Designing an antibody against a yeast glutaredoxin domain

How does an antibody grip a surface where aromatic rings lie among charged side chains? Covering rings is usually favorable, but burying a charge without a partner is costly. The target here, a glutaredoxin domain-containing protein from Saccharomycetales, poses this problem. Every structure and binding effect below is computed, not measured.

The target sequence: MASVTYLKKAQAYIDNNQYFAISKSWCPDCHYLVAILKKYGVLNKFEILELDKLKDQKEAFELEKAFTQLSGRKWVPTIWANGKYFGTEQDLKKYESLDQTEEIFKKNGLL

The starting antibody variable domains, numbered sequentially along each chain: VH: QVQLVQSGAEVKKPGASVKVSCKASGYTFRYYMMHWVRQAPGQGLEWMGYIDPFRDEIKYNEKFKGKATMTSDTSASTAYMELSSLRSDDTAVYYCARQGDKVISLAYWGQGTTVTVSS VL: DIVMTQSPSTLSASVGDRVTITCKASQSIFIDVAWYQQKPGKAPKLLISDADDLESGVPSRFSGSGSGTEFTLTISSLQPDDFATYFCQQSLLLSYTFGQGTKLEIK

This is the structural model for those sequences.
Amino acid sequence: MASVTYLKKAQAYIDNNQYFAISKSWCPDCHYLVAILKKYGVLNKFEILELDKLKDQKEAFELEKAFTQLSGRKWVPTIWANGKYFGTEQDLKKYESLDQTEEIFKKNGLL
Amino acid sequence: QVQLVQSGAEVKKPGASVKVSCKASGYTFRYYMMHWVRQAPGQGLEWMGYIDPFRDEIKYNEKFKGKATMTSDTSASTAYMELSSLRSDDTAVYYCARQGDKVISLAYWGQGTTVTVSS
Amino acid sequence: DIVMTQSPSTLSASVGDRVTITCKASQSIFIDVAWYQQKPGKAPKLLISDADDLESGVPSRFSGSGSGTEFTLTISSLQPDDFATYFCQQSLLLSYTFGQGTKLEIK
Repeated sequence: MASVTYLKKAQAYIDNNQYFAISKSWCPDCHYLVAILKKYGVLNKFEILELDKLKDQKEAFELEKAFTQLSGRKWVPTIWANGKYFGTEQDLKKYESLDQTEEIFKKNGLL
Repeated sequence: QVQLVQSGAEVKKPGASVKVSCKASGYTFRYYMMHWVRQAPGQGLEWMGYIDPFRDEIKYNEKFKGKATMTSDTSASTAYMELSSLRSDDTAVYYCARQGDKVISLAYWGQGTTVTVSS
Repeated sequence: DIVMTQSPSTLSASVGDRVTITCKASQSIFIDVAWYQQKPGKAPKLLISDADDLESGVPSRFSGSGSGTEFTLTISSLQPDDFATYFCQQSLLLSYTFGQGTKLEIK
């Protein structure tokens, strides 16, 4: 269970950024996210929080627990759009394989 | 199925240079950091640094700055480590190693390249 | 620079023994610790990540614990295949340091 303090902090990231993701700078799945966002020219619209780069790693751990509770899964990258859970890089892989990514990005106001 | 295959053993004289290669297969090369680790005879492991082809970042252990130069060729899925101005105390086994998929720990290792520096 | 100090440097034990190896960090590294096994003439093998996370394919008799500055590797019932040198490693902020190693020998 994440503390109320960190739940509020995590929710603020989600609420204050139209397109938001948690990430780790070394994670290859997060690299896939960045590559897809670049492919569609929308990387600049995202706030991407690199949890491993936060100065206080105990706080980063607690914050990751909070994001996990909000999404229902401990995973990077995890994406929120318009204040709502969007998905992970696995969802983007599926959309790419089905040629659905542009349609879904338009639906969410990214394109 | 991840494989890291290093170039063969080298014997060098003091003052020479050597370039060790590490050919990777079984994964998307540019998405993963590649590390170099040395082990002098009878000694422990020393981290030398990493090259990150995704972020175009190289980080050296301060001890090896000016001694080691790390590069990579993404099209060949190959990382390189060059040692300059070799001395006898550069004699060691040099490993390349790759991070795990969900851990930064060194999950995959090359077989090692023995570099011997003798006069 | 973060120094990782292992103890003991050499450990003699018999098959079936419970063995504990300790690693101390010179400053808090939270849980950013890995453990490796190395046999003579071979590359190290990753056993544990993030202080206590057992790597796939590693026997369940291996376990890790700790946070902050003190970490342990435990082998619950020593097998003949476990006689090797063990290294801890910290990776805080992608700056890596190995401990000096612990040689586990047959008593």

What happens with arginine in place of heavy-chain Lys102, glutamate in place of heavy-chain Val103 and asparagine in place of light-chain Leu93? The lysine forms a salt bridge with target Asp29, lies against Trp75 and hydrogen-bonds to the Val76 backbone, while the other two only graze the target. Predicted affinity increases, and this design becomes the baseline. Arginine keeps the lysine's contacts and the others make little or none, so contacts alone do not explain the gain.

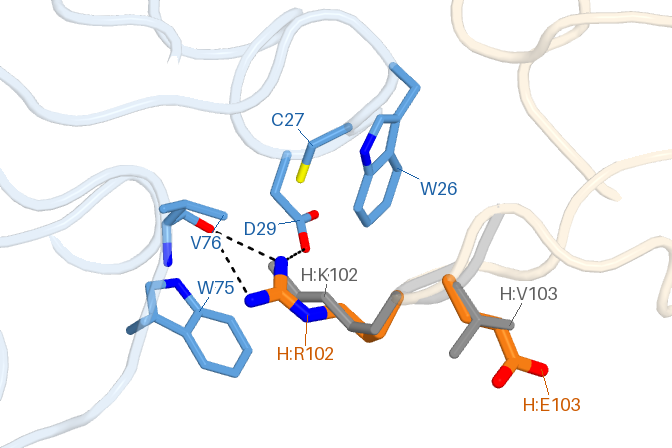
Heavy-chain Lys102 to arginine and Val103 to glutamate, with old side chains gray, new ones orange, and target residues including Asp29 and Trp75 blue. In every panel, a dashed line is a polar contact in that particular model; the text counts only contacts that most of the models share.

What if the heavy chain takes glutamine in place of Phe54, threonine in place of Arg55 and phenylalanine in place of Arg102? Phe54 touches target His31 and Val34, and the arginines pair with target Glu50 and Asp29. Predicted affinity decreases sharply. No reliable bound arrangement emerges, perhaps because both salt bridges are removed.

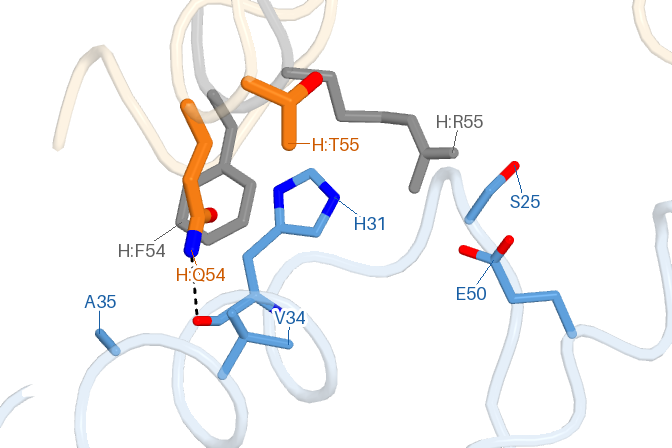
Heavy-chain Phe54 to glutamine and Arg55 to threonine, near target His31, Val34 and Glu50.

How about heavy-chain glutamate in place of Tyr31, which rests on target Pro28, His31 and Tyr32, with tyrosine in place of Arg102, the partner of target Asp29? This is expected to be a much weaker binder. Glutamate hydrogen-bonds to target His31, but the new tyrosine hardly makes contact. Lost ring packing and lost charge pairing probably both matter.

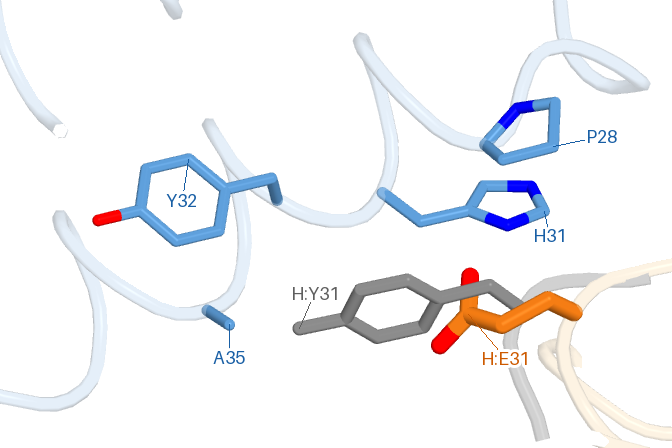
Heavy-chain Tyr31 to glutamate, beside target Pro28, His31 and Tyr32.

What follows from heavy-chain phenylalanine in place of Tyr31 and proline in place of Tyr32, where both tyrosines touch target Pro28? The pair is expected to reduce affinity. Both retain their packing, and phenylalanine even adds target Ala35, so the cost may lie elsewhere, possibly in proline constraining the loop.

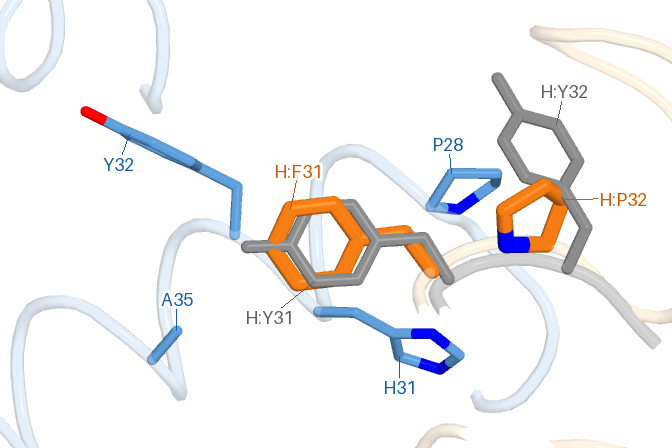
Heavy-chain Tyr31 to phenylalanine and Tyr32 to proline, near target Pro28 and Ala35.

What about proline in place of heavy-chain Ile104, which meets target Trp26, and valine in place of light-chain Phe30, which meets target Lys58? These swaps are expected to enhance affinity, and both join the baseline. Proline stays on Trp26, while valine touches target Gln57, Lys58 and Phe61. Light-chain Ile31 and Leu92 also gain contacts with that helix. The smaller valine may let the light chain settle closer, though neither swap is tested alone.

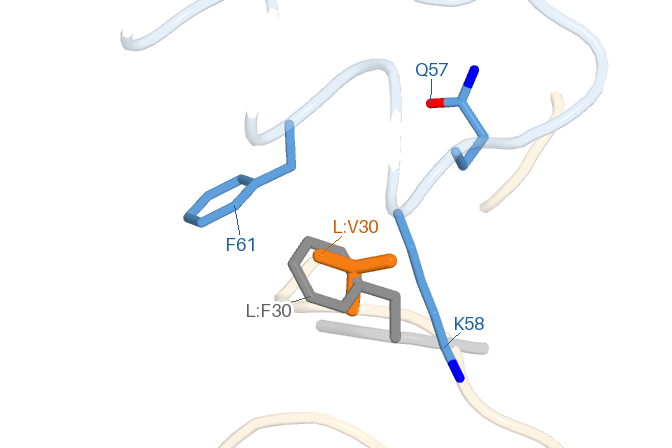
Light-chain Phe30 to valine, beside target Gln57, Lys58 and Phe61.

How does the design fare with glycine in place of heavy-chain Pro104, against target Trp26, and leucine in place of light-chain Ile31, against target Phe61? Predicted affinity decreases. Leucine still meets Phe61, but glycine scarcely reaches Trp26, suggesting a cost from lost packing or a looser loop.

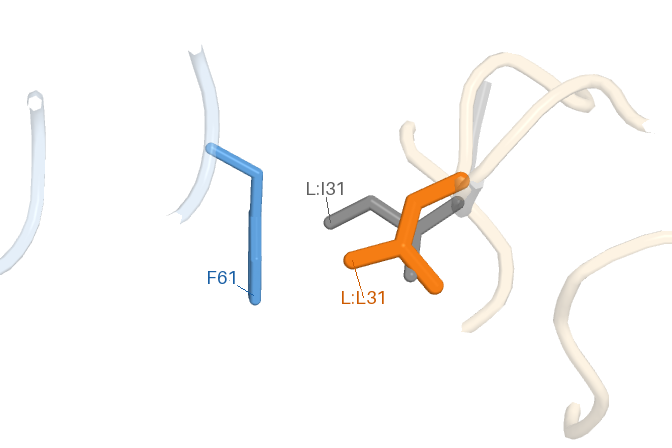
Light-chain Ile31 to leucine, beside target Phe61.

What comes of heavy-chain tyrosine in place of Arg55, methionine in place of Gln99 and histidine in place of Arg102? The arginines pair with target Glu50 and Asp29, and the glutamine hydrogen-bonds to the backbone of target Trp26. The result is expected to be a weaker binder. The newcomers lean on target His31, Trp26 and Trp75 respectively, but that packing apparently cannot repay the lost polar bonds.

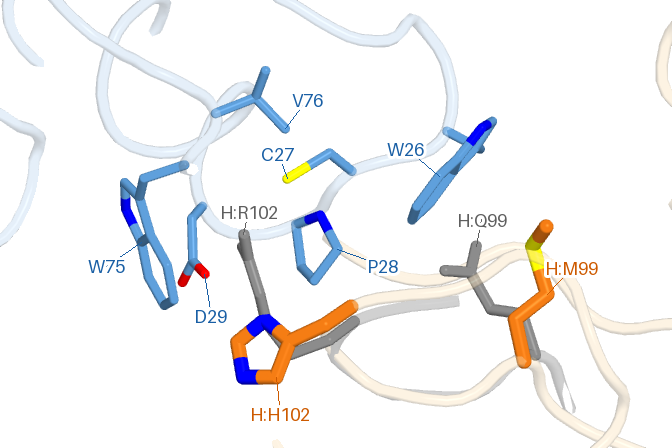
Heavy-chain Arg102 to histidine and Gln99 to methionine, near target Trp26, Asp29 and Trp75.

What of methionine in place of heavy-chain Tyr32, on target Pro28, and leucine in place of light-chain Asn93, which skims target Asp52 and Gln57? Predicted affinity decreases. Methionine keeps Pro28 and leucine settles against target Lys53 and Gln57, so the contacts leave this loss unexplained.

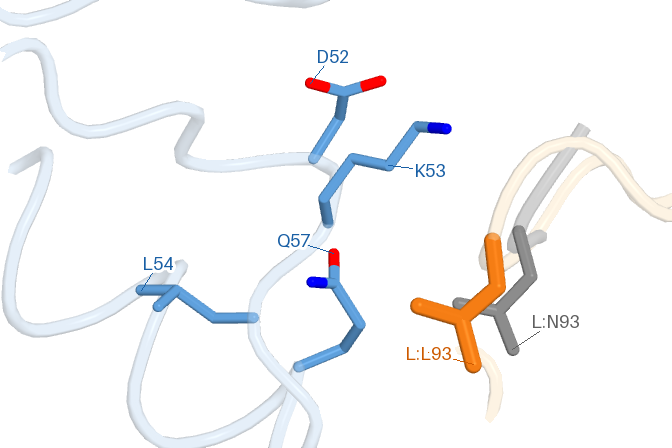
Light-chain Asn93 to leucine, near target Lys53 and Gln57.

What if the heavy chain has glycine in place of Tyr31, tyrosine in place of Phe54 and threonine in place of Arg102? Both old rings touch target His31, and the arginine pairs with target Asp29. The swaps are expected to reduce affinity greatly. Glycine offers almost no contact, tyrosine misses target Val34, and threonine keeps only target Trp75. These losses probably add up.

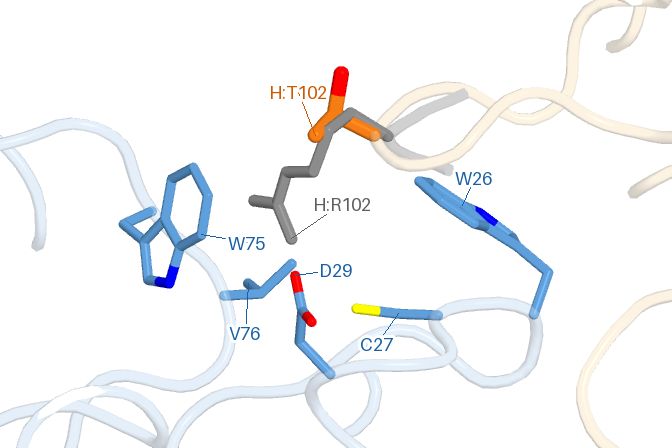
Heavy-chain Arg102 to threonine, near target Asp29, Trp75 and Val76.

How about heavy-chain threonine in place of Tyr31 and tryptophan in place of both Tyr32 and Glu103? The tyrosines cover target Pro28, while the glutamate brushes target Trp26. Predicted affinity decreases steeply. The antibody cannot be placed with confidence, so lost packing and crowding by the large rings are only guesses.

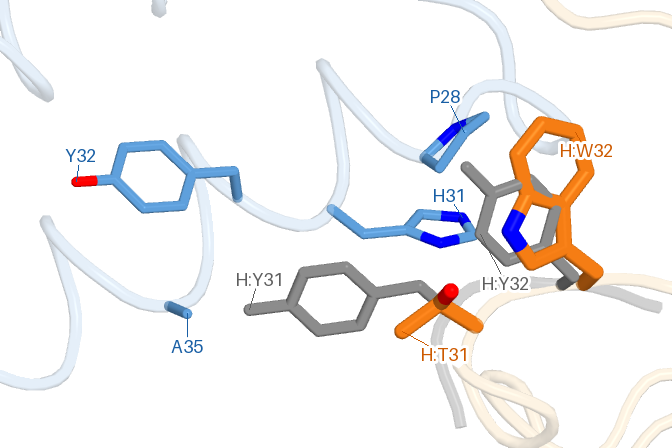
Heavy-chain Tyr31 to threonine and Tyr32 to tryptophan, near target Pro28 and His31.

What results from tyrosine in place of heavy-chain Phe54, tryptophan in place of heavy-chain Arg102 and serine in place of light-chain Leu92? Their target partners include Val34, Asp29 and Gln57 respectively. This is expected to be a far weaker binder. All those contacts disappear. Tryptophan still lies against target Trp75, but a ring seems a poor substitute for the charge.

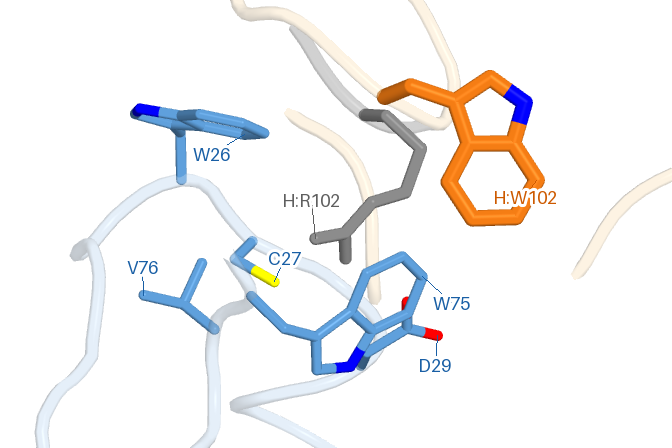
Heavy-chain Arg102 to tryptophan, near target Asp29 and Trp75.

What happens with leucine in place of heavy-chain Met33, lysine in place of heavy-chain Gln99 and leucine in place of light-chain Val30? The first two positions engage target Trp26, and the valine meets target Gln57, Lys58 and Phe61. Predicted affinity decreases greatly. The modelled complex is too uncertain to show why, though two patches may be disturbed at once.

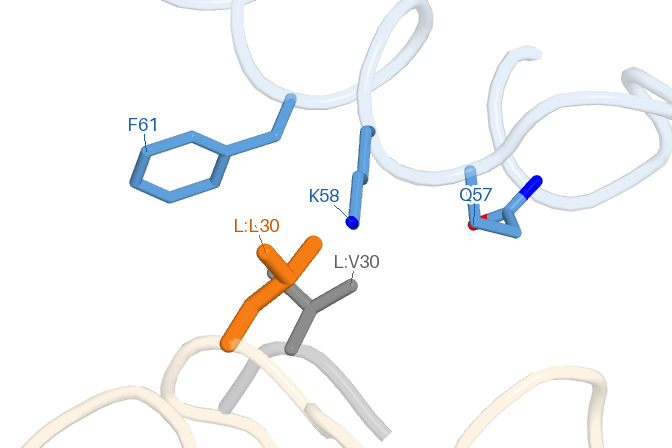
Light-chain Val30 to leucine, beside target Gln57, Lys58 and Phe61.

And arginine in place of heavy-chain Tyr32, leucine in place of heavy-chain Gln99 and threonine in place of light-chain Ser28? On the target, the originals respectively touch Pro28, bond to the Trp26 backbone and graze Lys58. This trial is expected to reduce affinity. Arginine keeps Pro28 and threonine makes no lasting contact. Leucine trades the hydrogen bond for packing, a plausible cost shared with methionine earlier.

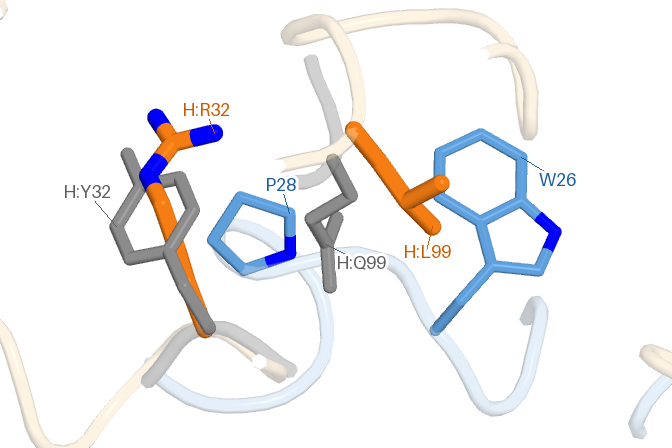
Heavy-chain Gln99 to leucine and Tyr32 to arginine, near target Trp26 and Pro28.

What about alanine in place of heavy-chain Phe54, tryptophan in place of heavy-chain Arg55 and leucine in place of light-chain Ile31? On the target, the phenylalanine covers His31 and Val34, the arginine pairs with Glu50, and the isoleucine meets Phe61. Predicted affinity decreases sharply. Tryptophan takes over Val34 and hydrogen-bonds to target His31 and the Ser25 backbone, while leucine keeps Phe61. The lost salt bridge and phenyl ring may outweigh the new bonds.

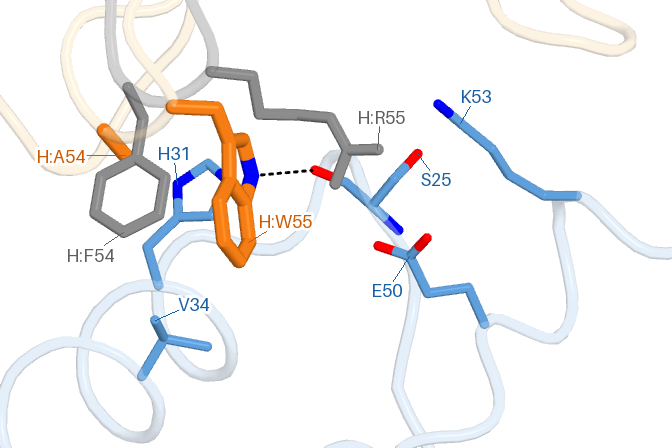
Heavy-chain Arg55 to tryptophan and Phe54 to alanine, near target His31, Val34 and Glu50.

What follows from glycine in place of heavy-chain Tyr31, serine in place of heavy-chain Arg102 and isoleucine in place of light-chain Leu94? Their target partners include Pro28, Asp29 and Trp26 respectively. This is expected to be a much weaker binder. No dependable complex is predicted, plausibly because glycine and serine supply neither ring nor charge.

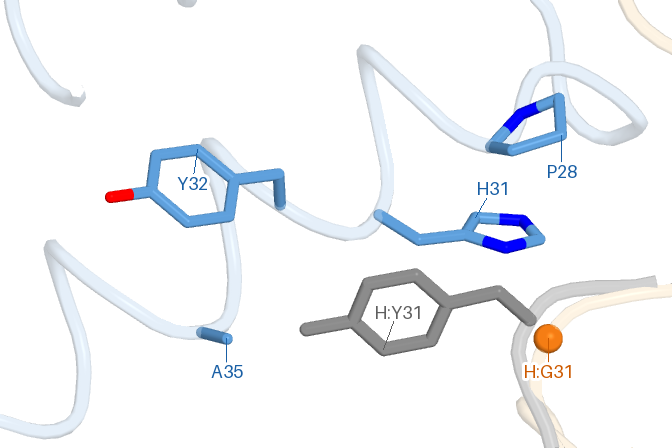
Heavy-chain Tyr31 to glycine, beside target Pro28, His31 and Tyr32.

The best design comes from the fifth trial and is expected to be a far stronger binder than the start. It carries heavy-chain Arg102, Glu103 and Pro104 with light-chain Val30 and Asn93.

Its sequence: VH: QVQLVQSGAEVKKPGASVKVSCKASGYTFRYYMMHWVRQAPGQGLEWMGYIDPFRDEIKYNEKFKGKATMTSDTSASTAYMELSSLRSDDTAVYYCARQGDREPSLAYWGQGTTVTVSS VL: DIVMTQSPSTLSASVGDRVTITCKASQSIVIDVAWYQQKPGKAPKLLISDADDLESGVPSRFSGSGSGTEFTLTISSLQPDDFATYFCQQSLNLSYTFGQGTKLEIK

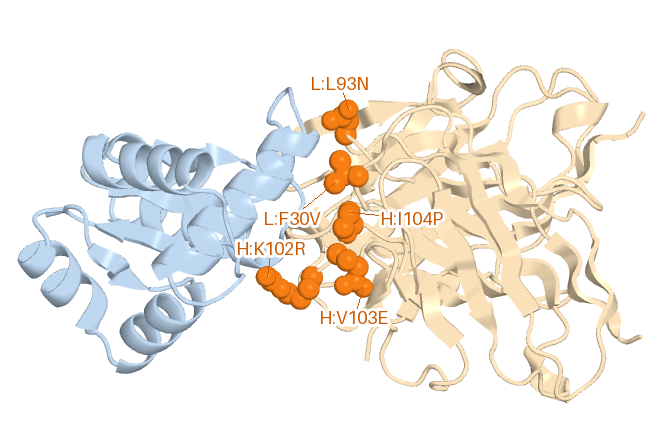
The final complex, with the target pale blue, the antibody pale orange and the changed side chains as orange spheres.

What does this target want? Since swaps always come in groups, lessons about single positions are inferences. In the heavy chain, the predictions favor positive charges at 55 and 102, facing target Glu50 and Asp29, and glutamine at 99 to bond with the backbone of target Trp26. They also favor the rings of heavy-chain Tyr31, Tyr32 and Phe54 over the target helix bearing Pro28 and His31.

Nonpolar heavy-chain Met33 and Pro104 and light-chain Leu94 suit target Trp26, while aliphatic light-chain Val30, Ile31 and Leu92 suit the target helix from Gln57 to Phe61. The predictions disfavor shrinking packing residues to glycine, and trading salt bridges or the backbone hydrogen bond for extra bulk.